Mutating an antibody Fv against an acyl carrier protein

The target was an acyl carrier protein from Eubacteriales, a member of the family of small proteins that carry growing acyl chains between enzymes. The site was a mostly helical surface comprising the N-terminal helix, a short stretch in mid-chain and the C-terminal end.

Target sequence: MSIKNEILTLIKSKTKLSSSVTETTHLYKDLHFDSLSYVSLLMAVENHFNVTIGLPEMGRCLVVGQMIELVEEKIRRE

Starting Fv: VH: QVQLQQSDAELVKPGASVKISCKASGYVSTRLPVHWAKQKPEQGLEWIGYIRPNNDETKYNEKFKGKATLTADKSSSTAYMQLNSLTSEDSAVYFCKRNSLGHWGQGTTLTVSS VL: DIQMTQSPASLSVSVGETVTITCRASENINGFLAWYQQKQGKSPQLLVYAGDLLADGVPSRFSGSGSGTQYSLKINSLQSEDFGSYYCQHFKNNPWTFGGGTRLEIK

Predicted structure:
Amino acid sequence: MSIKNEILTLIKSKTKLSSSVTETTHLYKDLHFDSLSYVSLLMAVENHFNVTIGLPEMGRCLVVGQMIELVEEKIRRE
Amino acid sequence: QVQLQQSDAELVKPGASVKISCKASGYVSTRLPVHWAKQKPEQGLEWIGYIRPNNDETKYNEKFKGKATLTADKSSSTAYMQLNSLTSEDSAVYFCKRNSLGHWGQGTTLTVSS
Amino acid sequence: DIQMTQSPASLSVSVGETVTITCRASENINGFLAWYQQKQGKSPQLLVYAGDLLADGVPSRFSGSGSGTQYSLKINSLQSEDFGSYYCQHFKNNPWTFGGGTRLEIK
């Protein structure tokens, strides 16, 4: 599945850091996201995959791997 | 492992239409788009468009509007591309691909000759 | 439409050499760039995505670089299995255009 690769692309498009983005990367601590850039990323993810990420789920996507798992779960549940 | 199986090669006459299929062999979400591309032997790849099966959302490269029509049958996990008013310029290999960075089908060769 | 200008169109090189293939986008594509390898008679295979991220299973002698409008694929220490065609593609917006391709042939 290409979901991981597409999420990594979306994340890199929202940061100017040139360091590697991996599944263990923390959006705030490692990429210096703030609440606005995080919400912007979540909206981009929602639009790209045609899924909904609700308020209870927003706190569970702070690590890249967690976001990948959540999106994969939502894609699978159709 | 999900694989995309495309329909067999086609030999058709100018002016005809053809419908190429792209069937997933395992479970795939209908939320992920199926992309289509054209490749002529002496030329590169051209993106035709995509369809998202769950809501029939389509997008077309403007160059292929009127030439190609994309549809999907969710119950059979199959996407289709119909090509209309065929000319020799439509002779090519056509690929389907799951999502933007996903797996490609094996290709379907279309030959348009009189 | 975003145009992708890929160069060179072909290369004739020997095993062990290092090659670089470039793609220039007519507009900023913000890292929405993939590189594909295509062997004769086969479907394209993803090598690099997001401009510089290596796809799973791709040998480390492949690397991508670039940002904005300029992107490169580098193949270090070419192996016999690396000959074939290479394409870049942007996927920033409709249409998702490909570069013209690079045919990599054995010298």
């Amino acid at each position: 599945m290409s979901i991981k690769n597409e999420i990594l692309t979306l994340i890199k498009s929202k940061t100017k850091l040139s360091s590697s983005v991996t599944e263990t990367t923390h959006l705030y601590k490692d990429l210096h996201f703030d609440s606005l850039s995080y919400v912007s990323l979540l909206m981009a993810v929602e639009n790209h995959f045609n899924v909904t990420i609700g308020l209870p789920e927003m706190g569970r996507c702070l690590v890249v791997g967690q976001m990948i798992e959540l999106v994969e779960e939502k894609i699978r549940r159709e | 492992q999900v694989q995309l199986q495309q329909s067999d090669a086609e030999l058709v006459k100018p002016g005809a239409s053809v419908k190429i299929s792209c069937k997933a062999s395992g479970y795939v979400s209908t939320r992920l788009p199926v992309h289509w591309a054209k490749q002529k032997p002496e030329q590169g790849l051209e993106w035709i468009g995509y369809i998202r099966p769950n809501n029939d959302e389509t997008k077309y490269n403007e160059k292929f509007k009127g030439k190609a029509t994309l549809t999907a049958d969710k119950s059979s996990s199959t996407a289709y591309m119909q090509l209309n008013s065929l000319t020799s310029e439509d002779s090519a290999v056509y690929f389907c691909k799951r999502n933007s960075l996903g797996h490609w089908g094996q290709g379907t060769t279309l030959t348009v000759s009189s | 439409d975003i145009q992708m200008t890929q160069s060179p169109a072909s290369l004739s090189v020997s095993v062990g050499e290092t090659v670089t293939i470039t793609c220039r986008a007519s507009e900023n594509i913000n890292g929405f760039l993939a590189w594909y390898q295509q062997k004769q008679g086969k479907s394209p295979q993803l090598l690099v995505y997001a401009g510089d991220l290596l796809a799973d299973g791709v040998p480390s002698r492949f690397s991508g670089s670039g940002s904005g409008t300029q992107y490169s694929l580098k193949i270090n220490s070419l192996q016999s299995e690396d000959f074939g065609s290479y394409y870049c593609q942007h996927f920033k917006n409709n249409p998702w255009t490909f570069g013209g391709g690079t045919r990599l042939e054995i010298k």

HC and LC mark the antibody's heavy and light chains, each numbered sequentially rather than by an antibody scheme. All structures and outcomes here were computed rather than measured, so real binding may differ.

In the starting model, HC CDR1 held the target's tail around Ile75 and Glu78, and HC CDR2 reached target His48 and Asn50. HC CDR3 gathered around target Glu6, while the LC lay along the same helix as far as Ser13.

With LC N30W and LC F32L applied, predicted binding was reduced. In CDR1, LC Asn30 had packed against target Ser13 and hydrogen-bonded to its backbone, whereas the tryptophan leaned on target Lys16. LC Phe32 had covered target Thr9, Leu10 and Ser13, and the smaller leucine no longer reached Leu10. LC Phe91 also left target Thr9. A looser fit along the helix may have been the cost, though neither mutation could be blamed alone. The starting design remained the running best.

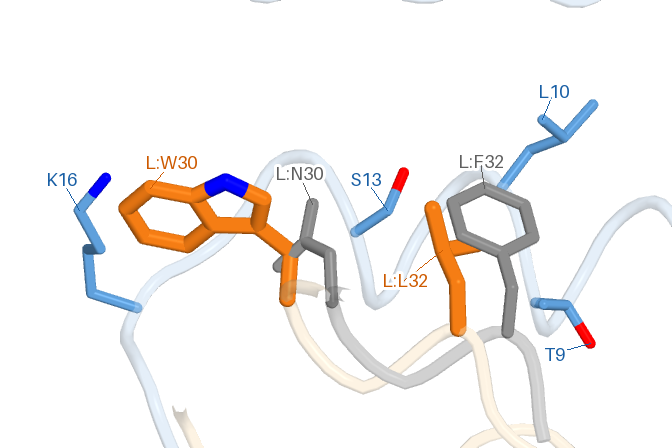
LC N30W and F32L beside target Thr9, Leu10, Ser13 and Lys16, with old side chains gray, new ones orange and target residues blue. The close-ups each come from a single predicted structure, whose polar contacts are dashed; some don't hold up in repeat predictions, and the text doesn't count them.

HC Y27K was modelled as neutral for binding. This CDR1 tyrosine had hydrogen-bonded to the backbone of target Arg76 and to Glu78, which it also rested against. Lysine found no lasting contact, despite the acidic residue nearby. The tyrosine's contacts therefore seemed dispensable, but the mutation offered no gain and was dropped.

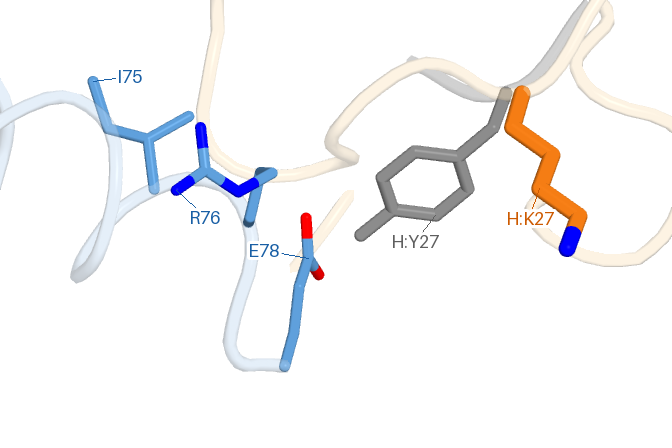
HC Y27K near target Ile75, Arg76 and Glu78.

LC G31N with LC F32L was predicted, relative to the running best, to benefit binding. LC Gly31 had only grazed target Thr9, while asparagine packed against target Lys12 and hydrogen-bonded to its backbone. LC Leu32 kept only target Ser13 of the phenylalanine's partners. HC Ser100 gained a hydrogen bond to target Glu6, although LC Asn30 lost its bond to target Ser13 and LC Phe91 left target Thr9. An amide reaching the target backbone plausibly outweighed the lost packing, but G31N was never tested alone. Both mutations were carried forward.

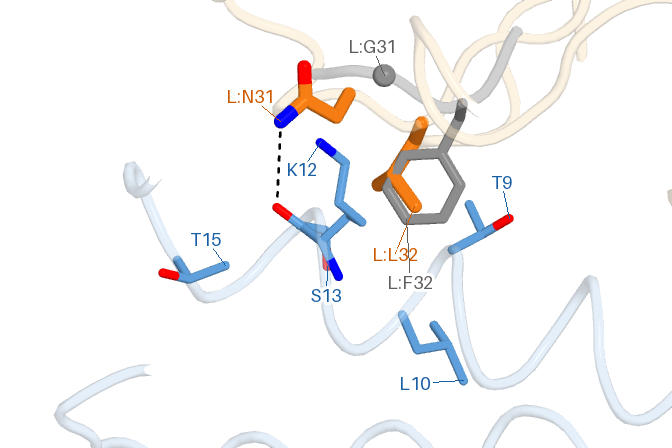
LC G31N and F32L with target Thr9, Leu10, Lys12, Ser13 and Thr15.

The HC S100A mutant had a computed affinity similar to the running best. Serine had bonded to target Glu6 through both its backbone and its hydroxyl. Alanine kept the backbone bond and simply packed against the glutamate, suggesting that the hydroxyl mattered little at this CDR3 position. Serine stayed.

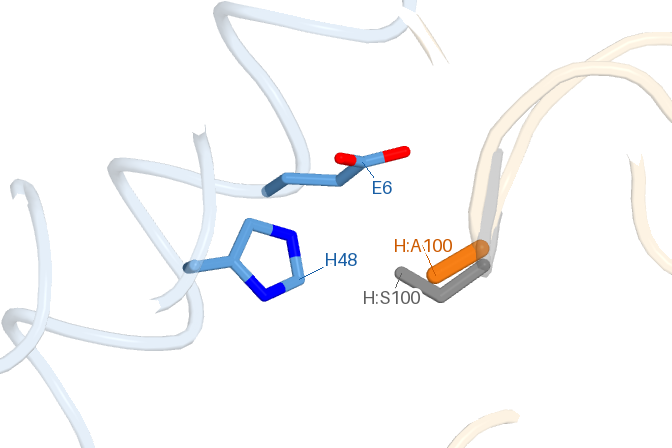
HC S100A with target Glu6 and His48.

LC L53M had essentially no predicted effect on binding. The CDR2 leucine had sat against target Leu8 and Lys12, whereas the more flexible methionine only brushed those residues and Val21. Lighter hydrophobic contact was apparently tolerated here, and leucine was retained.

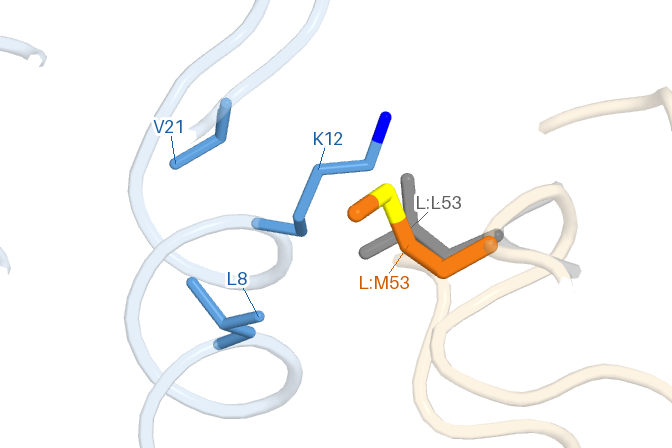
LC L53M near target Leu8, Lys12 and Val21.

With HC N99R applied, binding was expected to be maintained. The CDR3 asparagine had hydrogen-bonded to target Ser2 and packed against Glu6. Arginine formed a salt bridge with target Glu6, bonded to Asn5 and the Ser2 backbone, and lay against Ile3. Among the surrounding changes, HC Leu101 gained a backbone bond to target Asn5, while the hydroxyls of HC Ser100 and LC Tyr49 lost their bonds to the target. The arginine may largely have traded one polar network for another, and it was not kept.

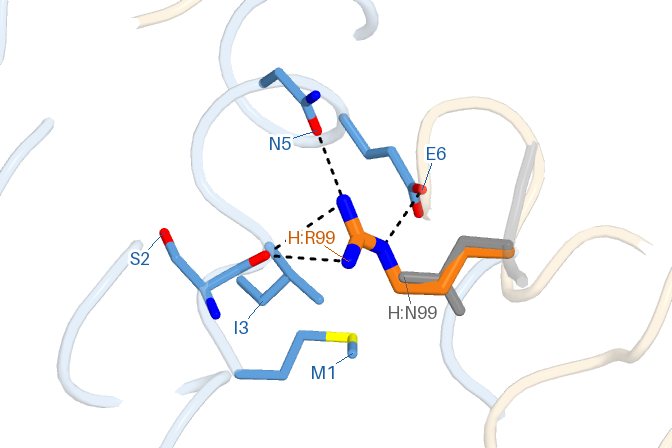
HC N99R among target Met1, Ser2, Ile3, Asn5 and Glu6.

HC R52S was predicted to be strongly unfavorable for binding. From CDR2, arginine had stretched across target Asn50 to hydrogen-bond with the His48 backbone. Serine bonded to target Asn50 instead, and bonds to the target backbone disappeared at HC Ser29, HC Arg31 and LC Asn31. Such scattered losses suggested that the long side chain helped seat the whole Fv. The mutant was discarded.

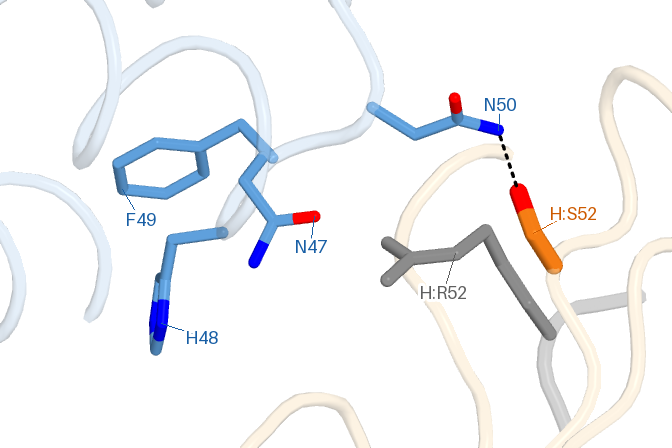
HC R52S facing target Asn47, His48, Phe49 and Asn50.

HC N54F was, by prediction, neutral relative to the running best. This CDR2 asparagine had only skimmed target Asn50, and the ring did little more against target Asn50 and Glu78. HC Leu32 picked up target Phe49 as HC Arg31 stopped packing against Glu78. The polar rim probably offered an aromatic group little to bury itself against, and asparagine stayed.

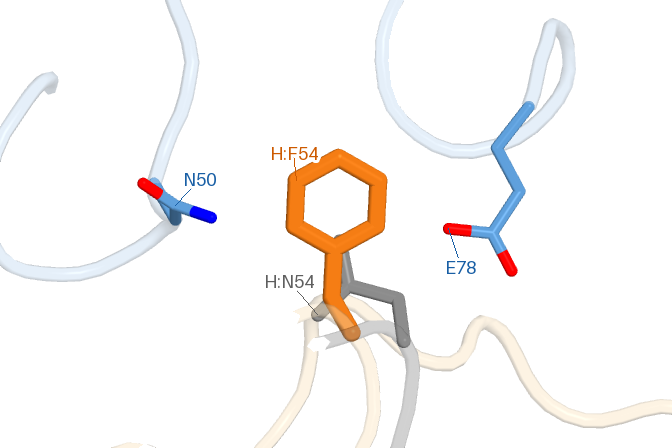
HC N54F near target Asn50 and Glu78.

The mutant combining HC S29N and LC D52Q had a far lower predicted affinity than the running best. HC Ser29 had hydrogen-bonded to target Glu78 and the Ile75 backbone, and LC Asp52 had formed a salt bridge with target Lys12. The mutant could not be placed reliably, so its contacts were unknown. Crowding at the tail, loss of the negative charge or both could have been responsible. Neither mutation was kept.

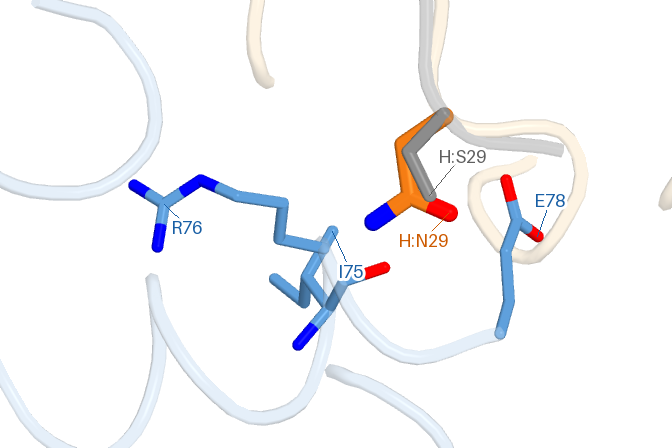
HC S29N with target Ile75, Arg76 and Glu78, the mutant overlaid on the earlier design's pose.

LC Y49F made no appreciable difference to modelled binding. Removing the hydroxyl from this framework residue removed its hydrogen bond to target Asn5, but the ring still lay on target Asn5 and Leu8. The ring thus appeared to be the more useful part. The running best kept its tyrosine.

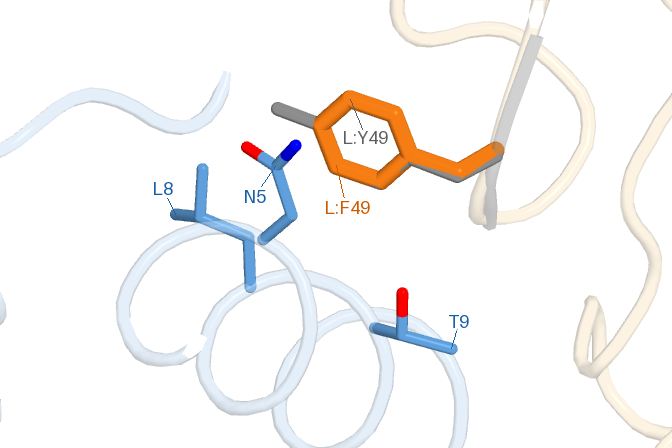
LC Y49F beside target Asn5, Leu8 and Thr9.

With HC R52F applied, binding was computed to be reduced. Phenylalanine packed against target Phe49 and Asn50 but could not donate arginine's hydrogen bond to the His48 backbone. HC Glu57 gained a bond to target Asn50, while LC Asn31 lost its hold on target Lys12. Bulk seemed to replace only part of what arginine supplied, and the mutation was dropped.

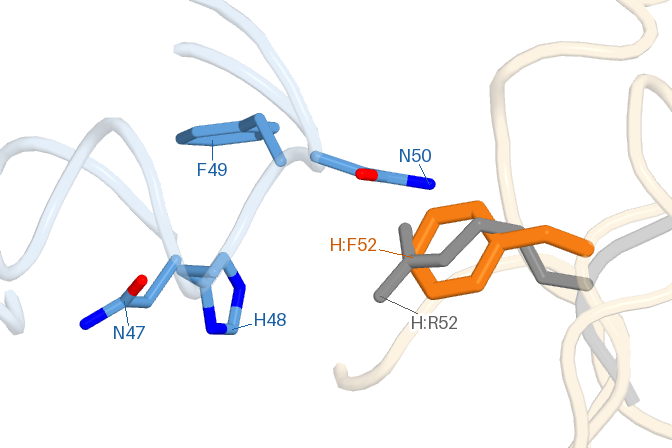
HC R52F with target Asn47, His48, Phe49 and Asn50.

HC R52P was modelled as highly unfavorable for binding. No trustworthy arrangement of the complex emerged. Proline lacked arginine's charge and its reach toward target His48 and Asn50, and it might also have distorted the CDR2 backbone. Arginine was retained.

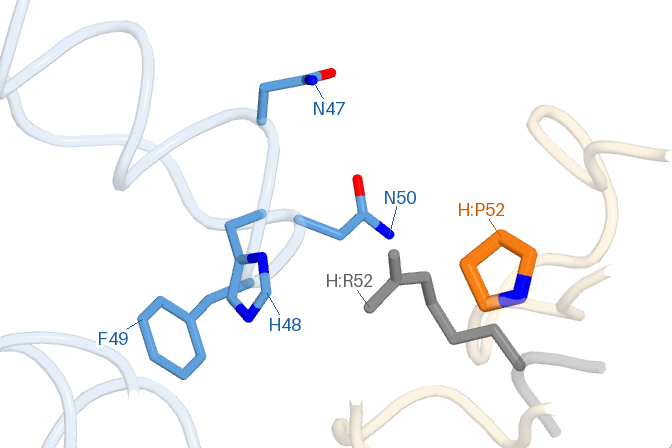
HC R52P alongside target Asn47, His48, Phe49 and Asn50.

HC L32V with HC S100R was expected, relative to the running best, to be severely detrimental to binding. HC Leu32 had rested on target Ile75, and HC Ser100 had bonded to target Glu6. The mutant's position was too uncertain to read new contacts. Valine may have fallen short of the isoleucine, or arginine may have been too large for its slot, but the pair could not distinguish these. Both were set aside.

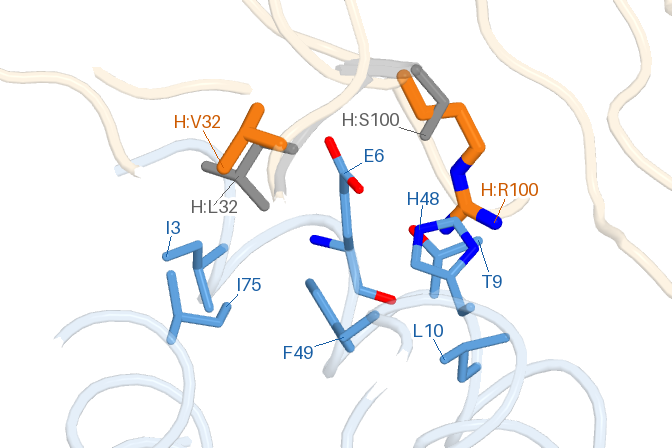
HC L32V and S100R overlaid on the earlier design's pose, with target residues including Ile3, Glu6, Phe49 and Ile75.

The LC P95I mutant had a higher predicted affinity than the running best. Neither residue at this CDR3 position made a stable contact with the target. Elsewhere, LC Leu32 and LC Phe91 settled onto target Thr9 and HC Ser29 onto target Ile75, while HC Arg52 lost its bond to target His48 and HC Ser100 its hydroxyl bond to target Glu6. Replacing proline may have let the loop relax and the Fv reseat, though no direct contact explained the gain. This mutant became the running best.

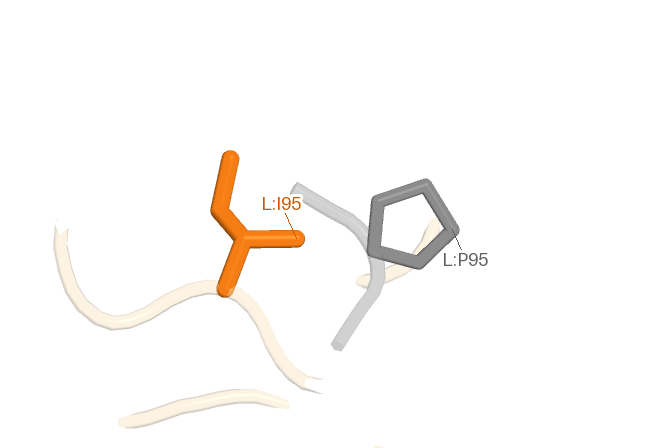
LC P95I, with the old binder overlaid on the new pose and no target residue close enough to draw.

HC S100R on its own had a strongly unfavorable predicted effect on binding. Serine's backbone had bonded to target Glu6, whereas arginine lost that bond and lay against target Ile3. HC Leu101 also lost its backbone bond to target Glu6, and HC Asn99 its bond to target Ser2. Since alanine had been tolerated, the likely problem was a large side chain displacing the loop. It was not carried forward.

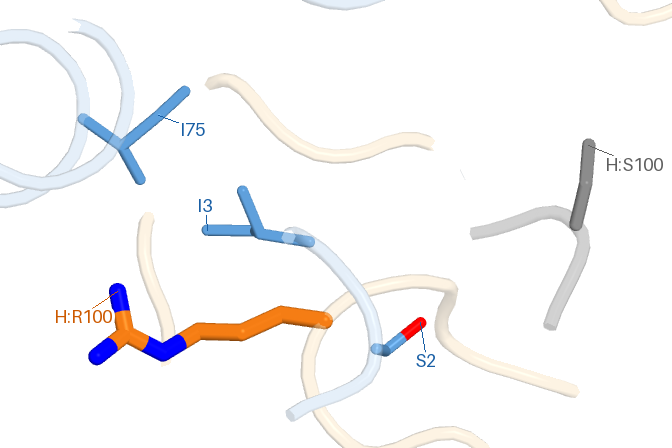
HC S100R with target Ser2, Ile3 and Ile75, the old binder overlaid on the new pose.

With LC L33I and LC F91Y applied, predicted binding was greatly reduced. LC position 33 had no lasting target contact before or after. LC Phe91 had packed against target Thr9 and His48, while tyrosine stayed on Thr9 and added a hydrogen bond there but left His48. HC Arg52 regained its bond to the target His48 backbone, yet HC Ser29, Arg31 and Leu32 all lost contacts with target Ile75. The pair may have shifted the Fv away from the tail, with each mutation's share unresolved. Both were dropped.

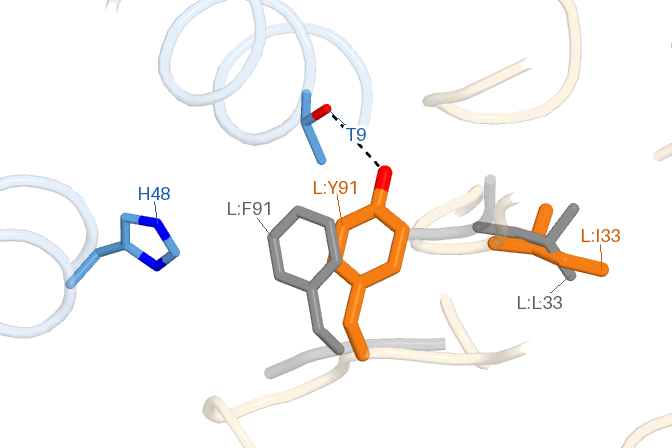
LC L33I and F91Y with target Thr9 and His48.

The overall best carried LC G31N, F32L and P95I with an unchanged HC. It was predicted to bind far better than the start, with a confidently modelled interface in which LC Asn93 and Asn94 also hydrogen-bonded to target Asn47 and the His48 backbone, respectively.

Final Fv: VH: QVQLQQSDAELVKPGASVKISCKASGYVSTRLPVHWAKQKPEQGLEWIGYIRPNNDETKYNEKFKGKATLTADKSSSTAYMQLNSLTSEDSAVYFCKRNSLGHWGQGTTLTVSS VL: DIQMTQSPASLSVSVGETVTITCRASENINNLLAWYQQKQGKSPQLLVYAGDLLADGVPSRFSGSGSGTQYSLKINSLQSEDFGSYYCQHFKNNIWTFGGGTRLEIK

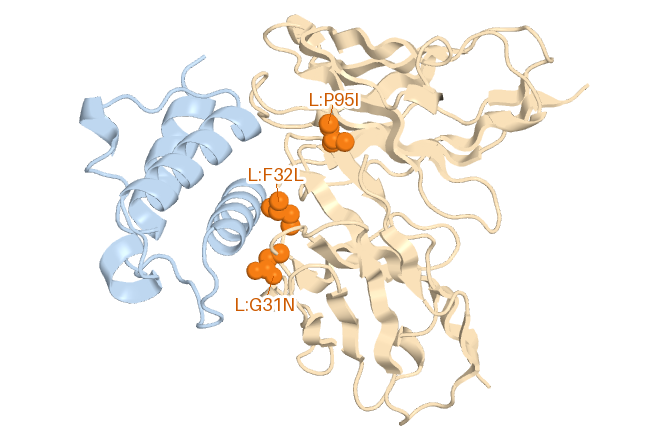
The whole final complex, with the target pale blue, the binder pale orange and side chains that differ from the start as orange spheres.

Taken together, the predictions favored a binder that held the target's first helix, middle stretch and tail at once. On the helix, that meant a small residue at HC 100, letting the CDR3 backbone meet target Glu6, and an aromatic ring at LC 49 over target Asn5 and Leu8. It also meant LC Asn31 paired with Leu32 along target Thr9 to Ser13, with LC Asp52 retained opposite target Lys12 and LC Phe91 against target Thr9 and His48. Arginine was preferred at HC 52 beside target Asn50, and isoleucine over proline at LC 95, away from direct contact. At the tail, the best model kept the small polar HC Ser29 and Thr30 on target Glu78 and the hydrophobic HC Leu32 on target Ile75. The predictions were indifferent to the changes tried at HC 27, 54 and 99 and LC 53. They disfavored serine, proline or phenylalanine at HC 52, arginine at HC 100, and the pairs LC N30W with F32L, HC S29N with LC D52Q, and LC L33I with F91Y.